# Antibody side chains at the surface of a DUF4262 protein

The target is a DUF4262 domain-containing protein from Geoalkalibacter subterraneus, and the sequence used here may be a single domain of it.

Target: MDKRQEDFFRQRENKIKKKIVSDIENVGWSVIGVFGDIEKNEPPFSYSVGFSRMGKPEIIVVGLPLEIAQSIINEIGQRFKKTGVFPVAGDIRDDLANLPCTFIALSEQAVKERLRAATALMDPPVEALQLIWPDRQGKFPWDEGFDESMRAAQPLLGTPPLKH

The binder is an antibody Fv, made of a heavy (VH) and a light (VL) variable domain.

Starting design: VH: EVQLQQSGAELVKPGASVKLSCTASGFDILYDSMHWVKQRPEQGLEWIGRIILLLGETKYDPKFQGKATITADTSSNTAYLQLSSLTSEDTAVYYCARGRYLDYWGQGTTLTVSS VL: DIVLTQSQKFMSTSVGDRVSVTCKASQNVDKYFAWYQQKPGQSPKALIYSASNRDSGVPDRFTGSGSGTDFTLTISNVQSEDLAEYFCQQNYNGLYTFGGGTKLEIK

Structure prediction before any mutation:
Amino acid sequence: MDKRQEDFFRQRENKIKKKIVSDIENVGWSVIGVFGDIEKNEPPFSYSVGFSRMGKPEIIVVGLPLEIAQSIINEIGQRFKKTGVFPVAGDIRDDLANLPCTFIALSEQAVKERLRAATALMDPPVEALQLIWPDRQGKFPWDEGFDESMRAAQPLLGTPPLKH
Amino acid sequence: EVQLQQSGAELVKPGASVKLSCTASGFDILYDSMHWVKQRPEQGLEWIGRIILLLGETKYDPKFQGKATITADTSSNTAYLQLSSLTSEDTAVYYCARGRYLDYWGQGTTLTVSS
Amino acid sequence: DIVLTQSQKFMSTSVGDRVSVTCKASQNVDKYFAWYQQKPGQSPKALIYSASNRDSGVPDRFTGSGSGTDFTLTISNVQSEDLAEYFCQQNYNGLYTFGGGTKLEIK
Repeated sequence: MDKRQEDFFRQRENKIKKKIVSDIENVGWSVIGVFGDIEKNEPPFSYSVGFSRMGKPEIIVVGLPLEIAQSIINEIGQRFKKTGVFPVAGDIRDDLANLPCTFIALSEQAVKERLRAATALMDPPVEALQLIWPDRQGKFPWDEGFDESMRAAQPLLGTPPLKH
Repeated sequence: EVQLQQSGAELVKPGASVKLSCTASGFDILYDSMHWVKQRPEQGLEWIGRIILLLGETKYDPKFQGKATITADTSSNTAYLQLSSLTSEDTAVYYCARGRYLDYWGQGTTLTVSS
Repeated sequence: DIVLTQSQKFMSTSVGDRVSVTCKASQNVDKYFAWYQQKPGQSPKALIYSASNRDSGVPDRFTGSGSGTDFTLTISNVQSEDLAEYFCQQNYNGLYTFGGGTKLEIK
């Protein structure tokens, strides 16, 4: 492989990483959007890269349009910078959207499969929370009376909270 | 199947206001963005603005600030465009569309402003 | 305002041909760019999003390319049903503008 080919390949890889690193340095994190595939019943998802450098789990949102998910992730980050408060699994937040949201921890496998840029660029282990958005009545997928038509849009990437 | 069904044609006098509607089926507008676009005969398309209900956010093109008001009602799955102080320049076809990339469009509503 | 310029207002072609519709942005819009088709008497239909991704149900003969300021919609193997006006659109920074349109005639 000649030097010109090595330089070309390295430059293409570096462009992607440079954008993420620039966001982390300028803002504190980057947000990655992954388009869904309607024909394969694969919902879109968005996740952060950089919260782990602040000692916090990354955030993933599944099923919401990428623009909306990015806005929510950025709000979490901005509030953390202002107040020092960051979500933990099981928290209920009613200040991120017009409906309450909650959080579940991702399995190690789900982090590796879904948050690929975070696992490539952040120091292991990379931990993540999935933001869970509710149905129209404010119910989460594990709640009695949850709108079953909404379930496929938001697959759970970790264990739901125990109820009692 | 995703559909956007718009209200019927309107004939109104200058100075009046009008409220156009766009009812969605096949998806829930609470979890998406809804846009309004103006098209005059033999002219291109003009983006008016959009609403994101989940976030409580509206955004308008500066040219439509004070002219257009975008609202929505989750219970009826309907977005609205209100146009005030109508002039002949408001005579156009108005479309609603879904999402950042406007992947579905309504059939359009013809508004005629005439004395 | 980000201005989109479609320099060709009218284009004429034949069934089976390859045609390219161009659009130039007045400033860098990255890949926040889309193409729409509007057939006579119909509302616009989404063709391409994020500069190069075909929308659902759009035939493979429609290809979007470009980034930054120069964008192209290519129609290979033109069909008679491709008679339409084609609009480019940018959505950088959440403000939307459209190109003036290119009317494609089929001989």

Numbering runs sequentially along each chain and follows no antibody scheme. Binder residues carry the prefix VH or VL, and all others belong to the target.

The site combines a helix bearing Glu67, Ile68 and Ile72 with loops that supply Phe35, Leu64, Ala97, Asn98 and the stretch from Trp133 to Arg136. It offers nonpolar patches, exposed backbone and charges of both signs.

All structures and effects on binding described here come from computational prediction, not from laboratory measurement. Each variant is built from and compared with the best design so far, called the reference.

## 1. VH Leu53Gln

In the VH Leu53Gln variant, the binder's predicted hold on the target is essentially unchanged. This CDR-H2 residue hydrogen-bonds to Asn98 through its backbone, which glutamine does just as leucine did. Nearby, VH Leu55 picks up Ala97. A main-chain contact probably explains why the side chain matters so little. The starting design remains the reference.

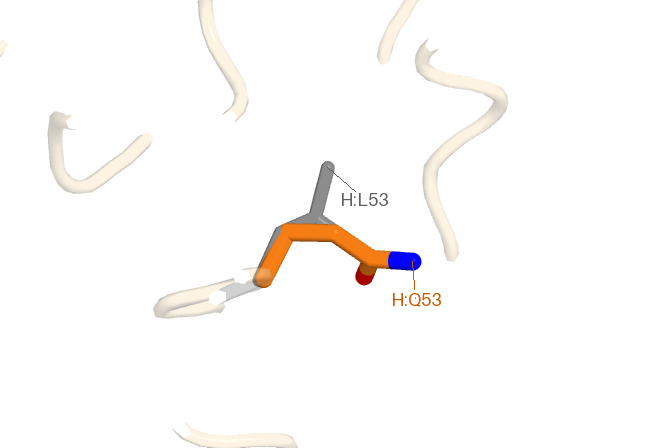
VH Leu53Gln has no target residue near enough to draw; in the close-ups, old side chains are gray, new ones orange and target residues blue. These views use one predicted model apiece and draw its polar contacts as dashes; only those that persist from model to model count as bonds in the text.

## 2. VH Tyr31Leu

The VH Tyr31Leu variant looks about even with the reference in predicted binding. In CDR-H1, the tyrosine packs against Leu64, Trp133, Asp135 and Met150 and hydrogen-bonds to the backbone of Pro134, Asp135 and Arg136. With leucine, the binder docks differently: the residue now lies against Ile32 and forms a backbone-to-backbone hydrogen bond with Ala117. The tie therefore compares different poses and does not show that leucine can do the tyrosine's job. The change is not kept.

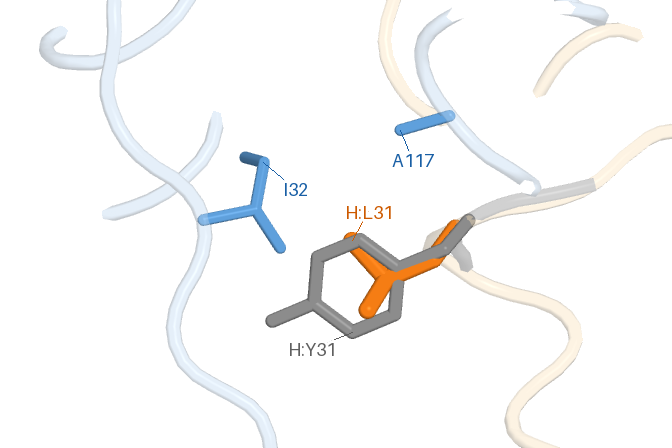
VH Tyr31Leu with target Ile32 and Ala117, the old binder superimposed on the new pose.

## 3. VH Tyr31Val/Ile52His

With VH Tyr31Val/Ile52His, predicted binding deteriorates sharply. No reliable pose emerges, so there are no new contacts to inspect. Valine lacks the tyrosine's ring and hydroxyl, while histidine puts a polar ring where VH Ile52, in CDR-H2, rested on Ile68. Either could be damaging, and this variant cannot separate them. Both are dropped.

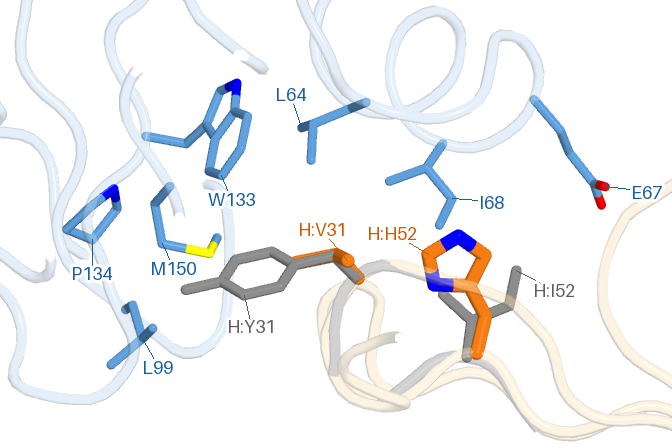
VH Tyr31Val/Ile52His overlaid on the earlier design's pose, with target residues including Leu64, Ile68, Trp133 and Met150.

## 4. VH Leu102Pro/VL Lys31Phe

The computed effect of VH Leu102Pro/VL Lys31Phe on binding is positive. VH position 102, in CDR-H3, makes no lasting contact as either residue. VL Lys31, in CDR-L1, made none either, but phenylalanine packs against Arg12 and Lys15. An aromatic ring plausibly suits these long, basic side chains better than another positive charge does.

VL Ser50 and VL Ser52 also gain hydrogen bonds to Arg12, and VH Leu55 reaches Ala97. Packing is lost between VH Asp28 and Arg136, VH Arg100 and Glu67, and VL Ser50 and Phe35. The proline may contribute indirectly through loop shape, so the credit stays with the pair. This variant becomes the reference.

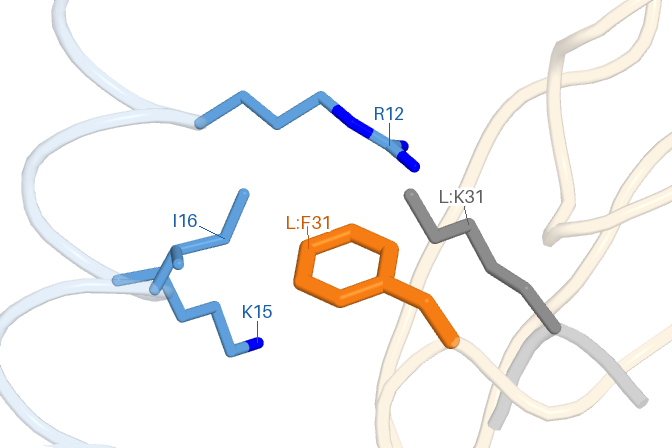
VL Lys31Phe beside target Arg12, Lys15 and Ile16.

## 5. VL Ser50Leu

If VL Ser50Leu is made, the binder is predicted to bind the target less well. The CDR-L2 serine hydrogen-bonds to Arg12 through its backbone, whereas leucine packs on Phe35 instead. VL Phe31 loses Arg12 and Lys15, and VH Leu55 loses Ala97, although VH Asp28 and VH Arg100 recover their earlier packing. The larger side chain seems to hold VL away from the basic helix. The serine stays.

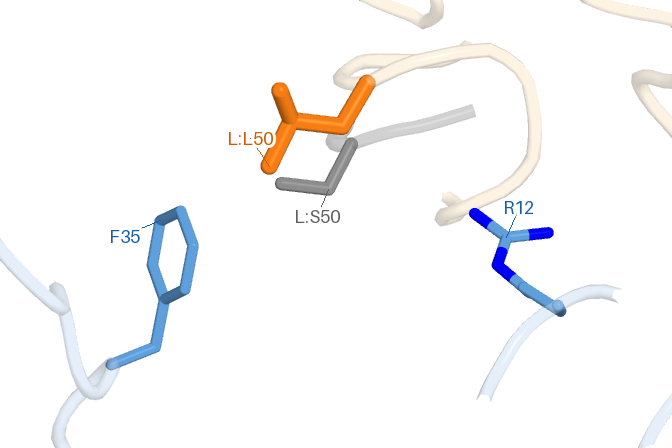
VL Ser50Leu with target Arg12 and Phe35.

## 6. VH Leu55Phe

Given VH Leu55Phe, the variant is expected to fall far short of the reference. The CDR-H2 leucine sits against Ile68, Ile72 and Ala97, and with phenylalanine the model finds no convincing placement for the binder. Both residues are hydrophobic, so the likely problem is fitting a broad, rigid ring into this space. The leucine is retained.

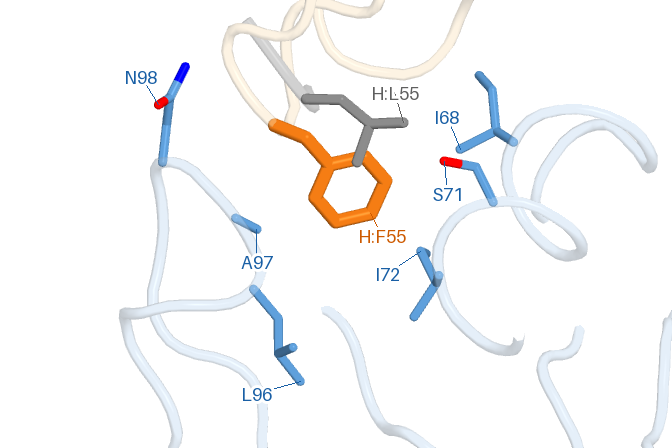
VH Leu55Phe among target residues including Ile68, Ile72 and Ala97.

## 7. VH Arg100Met

In the VH Arg100Met variant, the modelled grip on the target is stronger. The CDR-H3 arginine has no consistent contact in the reference, despite the nearby Glu67. Methionine packs against that glutamate, while VH Leu55 slips off Ala97. A charged group is costly to bury unless it finds a partner, so removing an unpaired guanidinium may be the benefit. This variant is the new reference.

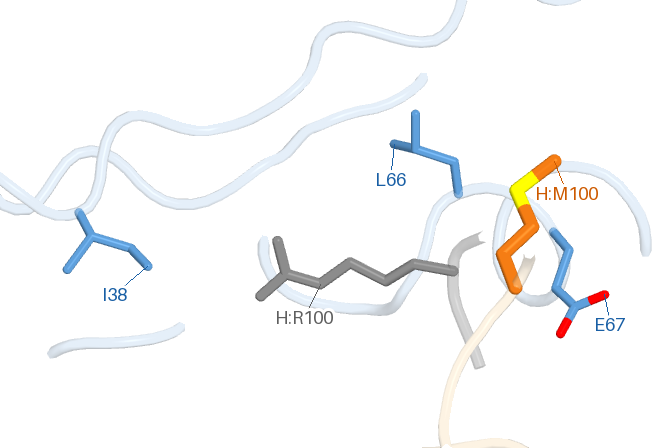
VH Arg100Met near target Ile38, Leu66 and Glu67.

## 8. VH Met100Glu/VL Asn91Ser

The VH Met100Glu/VL Asn91Ser variant looks like a draw in predicted binding. Where methionine packed on Glu67, glutamate touches Phe35, Pro65 and Leu66 and hydrogen-bonds to the backbone of Leu66 and Glu67. It also brings its negative charge close to that of Glu67, which may cancel the gain. VL position 91, in CDR-L3, has no stable contact before or after, and VL Ser50 adds a hydrogen bond to Arg12. Neither change is carried forward.

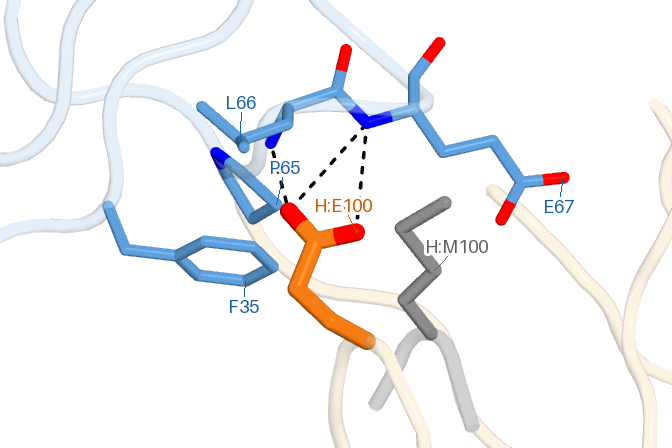
VH Met100Glu with target Phe35, Pro65, Leu66 and Glu67.

## 9. VH Leu54Ile/VL Tyr49Phe

With VH Leu54Ile/VL Tyr49Phe, predicted binding drops steeply. VH Leu54, in CDR-H2, packs against Leu64, Ala97 and Leu99. Isoleucine keeps the backbone hydrogen bond with Asn98 but trades that packing for Ile68. The framework residue at VL position 49 stays on Phe35, and VH Met100 gains Leu66. Isoleucine branches closer to the backbone and may fail to reach into the hydrophobic patch, though the changes are not tested separately. The reference stands.

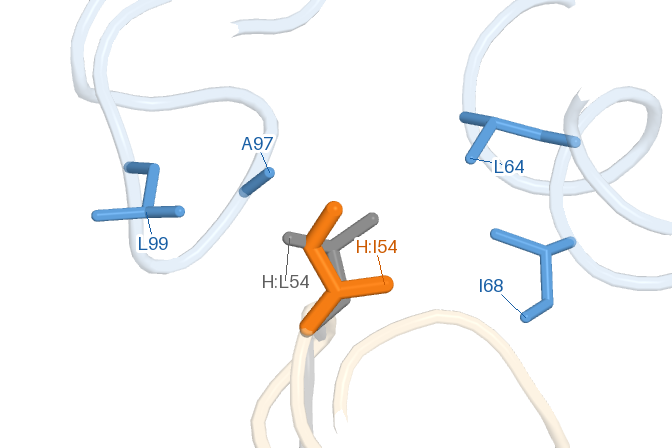
VH Leu54Ile with target Leu64, Ile68, Ala97 and Leu99.

## 10. VH Asp28Glu/VL Ser50Ile

The predicted effect of VH Asp28Glu/VL Ser50Ile is strongly negative. In CDR-H1, glutamate preserves the aspartate's salt bridge with Arg136, and VH Leu30 gains packing on that arginine. VL Ser50 only grazes Arg12 and Phe35 in this reference, while isoleucine packs on Phe35. The result echoes variant 5 in suggesting that bulk is unwelcome there, but the longer acid may also contribute, and the contacts do not explain so large a loss. Both changes are discarded.

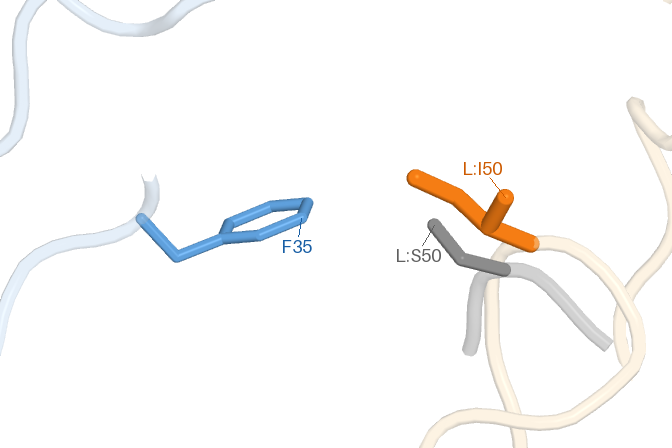
VL Ser50Ile next to target Phe35.

## 11. VH Leu54Phe

If VH Leu54Phe is made, the binder is expected to bind about equally well. The ring keeps the leucine's contacts with Leu64, Ala97 and Leu99 and extends to Ile72, Trp133 and Pro134. The backbone bond with Asn98 survives, and VH Leu30 packs on Arg136. This position apparently has room for a ring, yet touching more of the target brings no predicted advantage. The reference keeps its leucine.

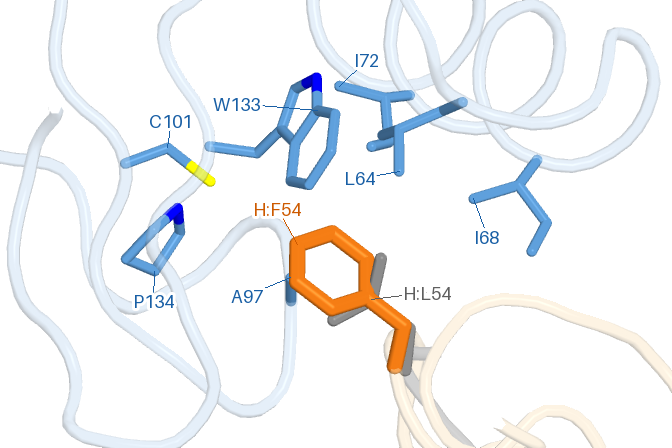
VH Leu54Phe among target residues including Leu64, Ile72, Ala97, Trp133 and Pro134.

## 12. VH Asp28Val

Given VH Asp28Val, the variant is predicted to trail the reference. Valine packs on Arg136 but cannot form the salt bridge, and the backbone hydrogen bond from framework VH Thr74 to that arginine also disappears. VH Leu30 and VH Tyr31 gain packing on Arg136, which seems a poor substitute for pairing its charge. The aspartate stays.

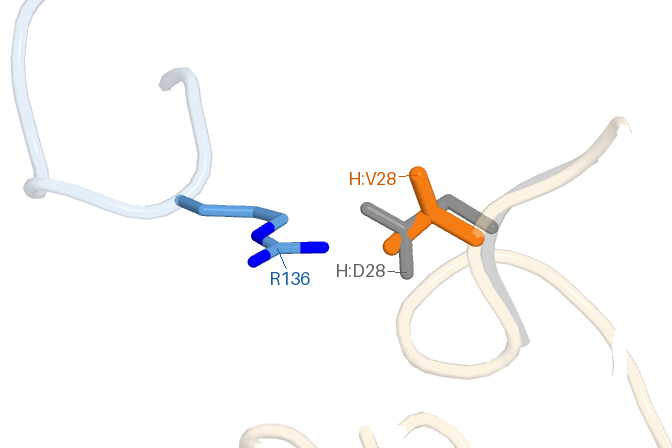
VH Asp28Val beside target Arg136.

## 13. VH Leu55Phe

In the VH Leu55Phe variant, now built on the reference carrying VH Met100, the predicted hold is much weaker. Leucine here contacts Ile68 and Ile72, and phenylalanine again leaves the binder without a dependable pose. The same result in a second background supports the idea of a tight space. The change is rejected.

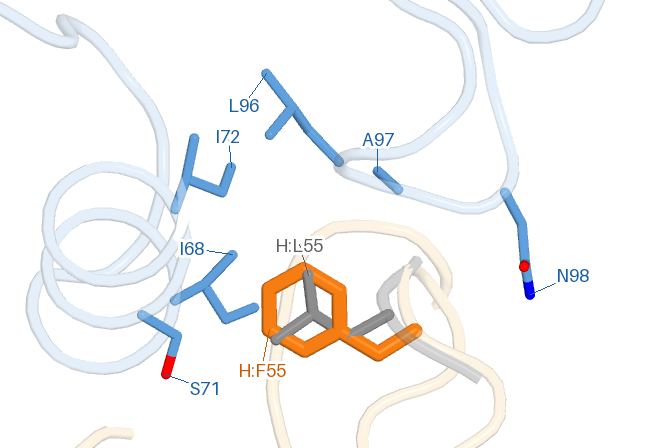
VH Leu55Phe with target residues including Ile68, Ser71 and Ile72.

## 14. VH Tyr31Val/Leu54Phe

The VH Tyr31Val/Leu54Phe variant looks like a large step backward in predicted binding. Valine still touches Leu64 and Trp133 but loses Met150 and the tyrosine's hydrogen bonds to the backbone of Pro134 and Arg136. VH Phe54 sits much as in variant 11, with Cys101 replacing Leu99 among its contacts, and VH Leu30 again meets Arg136. Because VH Leu54Phe alone is neutral, the valine is the likely cause, consistent with variant 3. The reference is unchanged.

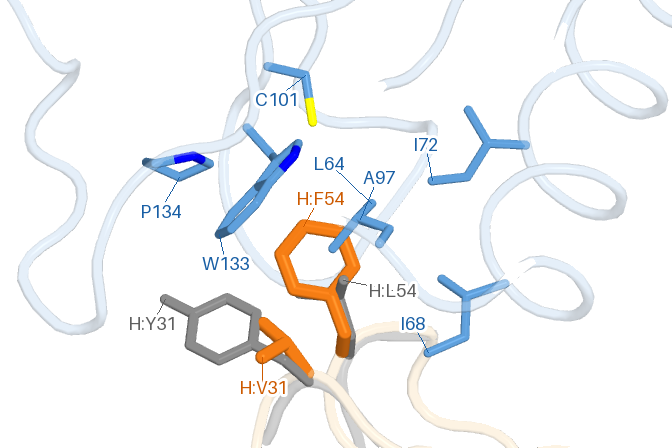
VH Tyr31Val/Leu54Phe with target residues including Leu64, Ile72, Ala97, Trp133 and Pro134.

## 15. VH Ser33Ile/VL Tyr49Leu

With VH Ser33Ile/VL Tyr49Leu, predicted binding improves over the reference. In CDR-H1, the serine's hydrogen bond to Glu67 gives way to isoleucine packing against Pro65, Glu67 and Ile68, plausibly covering nonpolar surface that serine is too small to reach. Leucine at VL position 49 remains on Phe35. Elsewhere, VH Leu55 regains Ala97, VH Met100 adds Leu66 and VL Asp30 meets Lys19. Neither change is isolated, and both are carried forward.

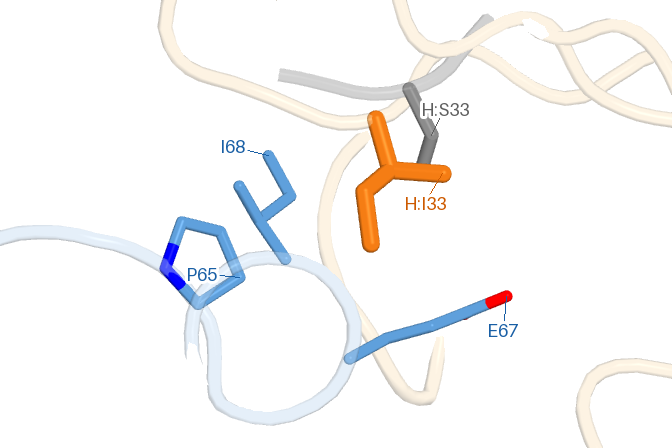
VH Ser33Ile against target Pro65, Glu67 and Ile68.

## The resulting design

Variant 15 is the best overall, combining VH Ser33Ile/Arg100Met/Leu102Pro with VL Lys31Phe/Tyr49Leu. It is predicted to bind far better than the starting design, and its interface is modelled with confidence.

Final design: VH: EVQLQQSGAELVKPGASVKLSCTASGFDILYDIMHWVKQRPEQGLEWIGRIILLLGETKYDPKFQGKATITADTSSNTAYLQLSSLTSEDTAVYYCARGMYPDYWGQGTTLTVSS VL: DIVLTQSQKFMSTSVGDRVSVTCKASQNVDFYFAWYQQKPGQSPKALILSASNRDSGVPDRFTGSGSGTDFTLTISNVQSEDLAEYFCQQNYNGLYTFGGGTKLEIK

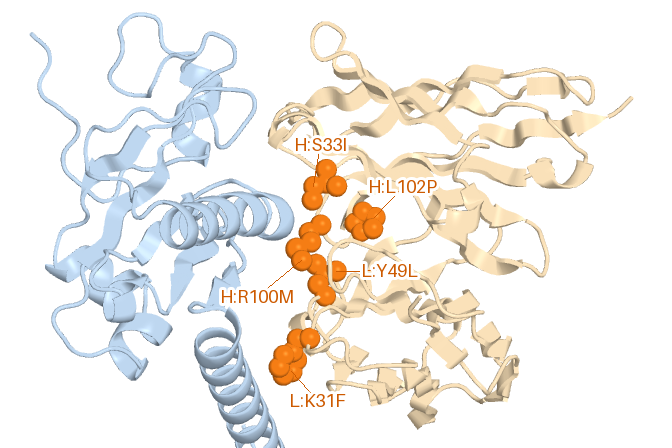
The whole final complex, with the target pale blue, the binder pale orange and side chains that differ from the start shown as orange spheres.

## What this target asks of a binder

On VH, the predictions favor an aspartate at position 28 to pair with Arg136, and a tyrosine at 31 to pack near Trp133 and bond to the adjoining backbone. They favor leucine at VH 55 and leucine or phenylalanine at VH 54, while VH 53 contributes through its backbone. Around Glu67, the best design packs with VH Ile33, VH Ile52 and VH Met100, while VH Arg50 supplies a salt bridge and VL Tyr96 a hydrogen bond.

On VL, the favored arrangement places an aromatic ring at position 31 against Arg12, Lys15 and Ile16, small serines at 50 and 52 bonding to Arg12, and a hydrophobic side chain at 49 on Phe35. The support for VL Phe31, VL Leu49, VH Ile33 and VH Pro102 comes only from paired changes.

The predictions argue against phenylalanine at VH 55, valine at VH 28 or VH 31, bulky aliphatic residues at VL 50 and, less certainly, isoleucine at VH 54. Throughout, they favor side chains matched to the local shape and charge over those that merely touch more of the target.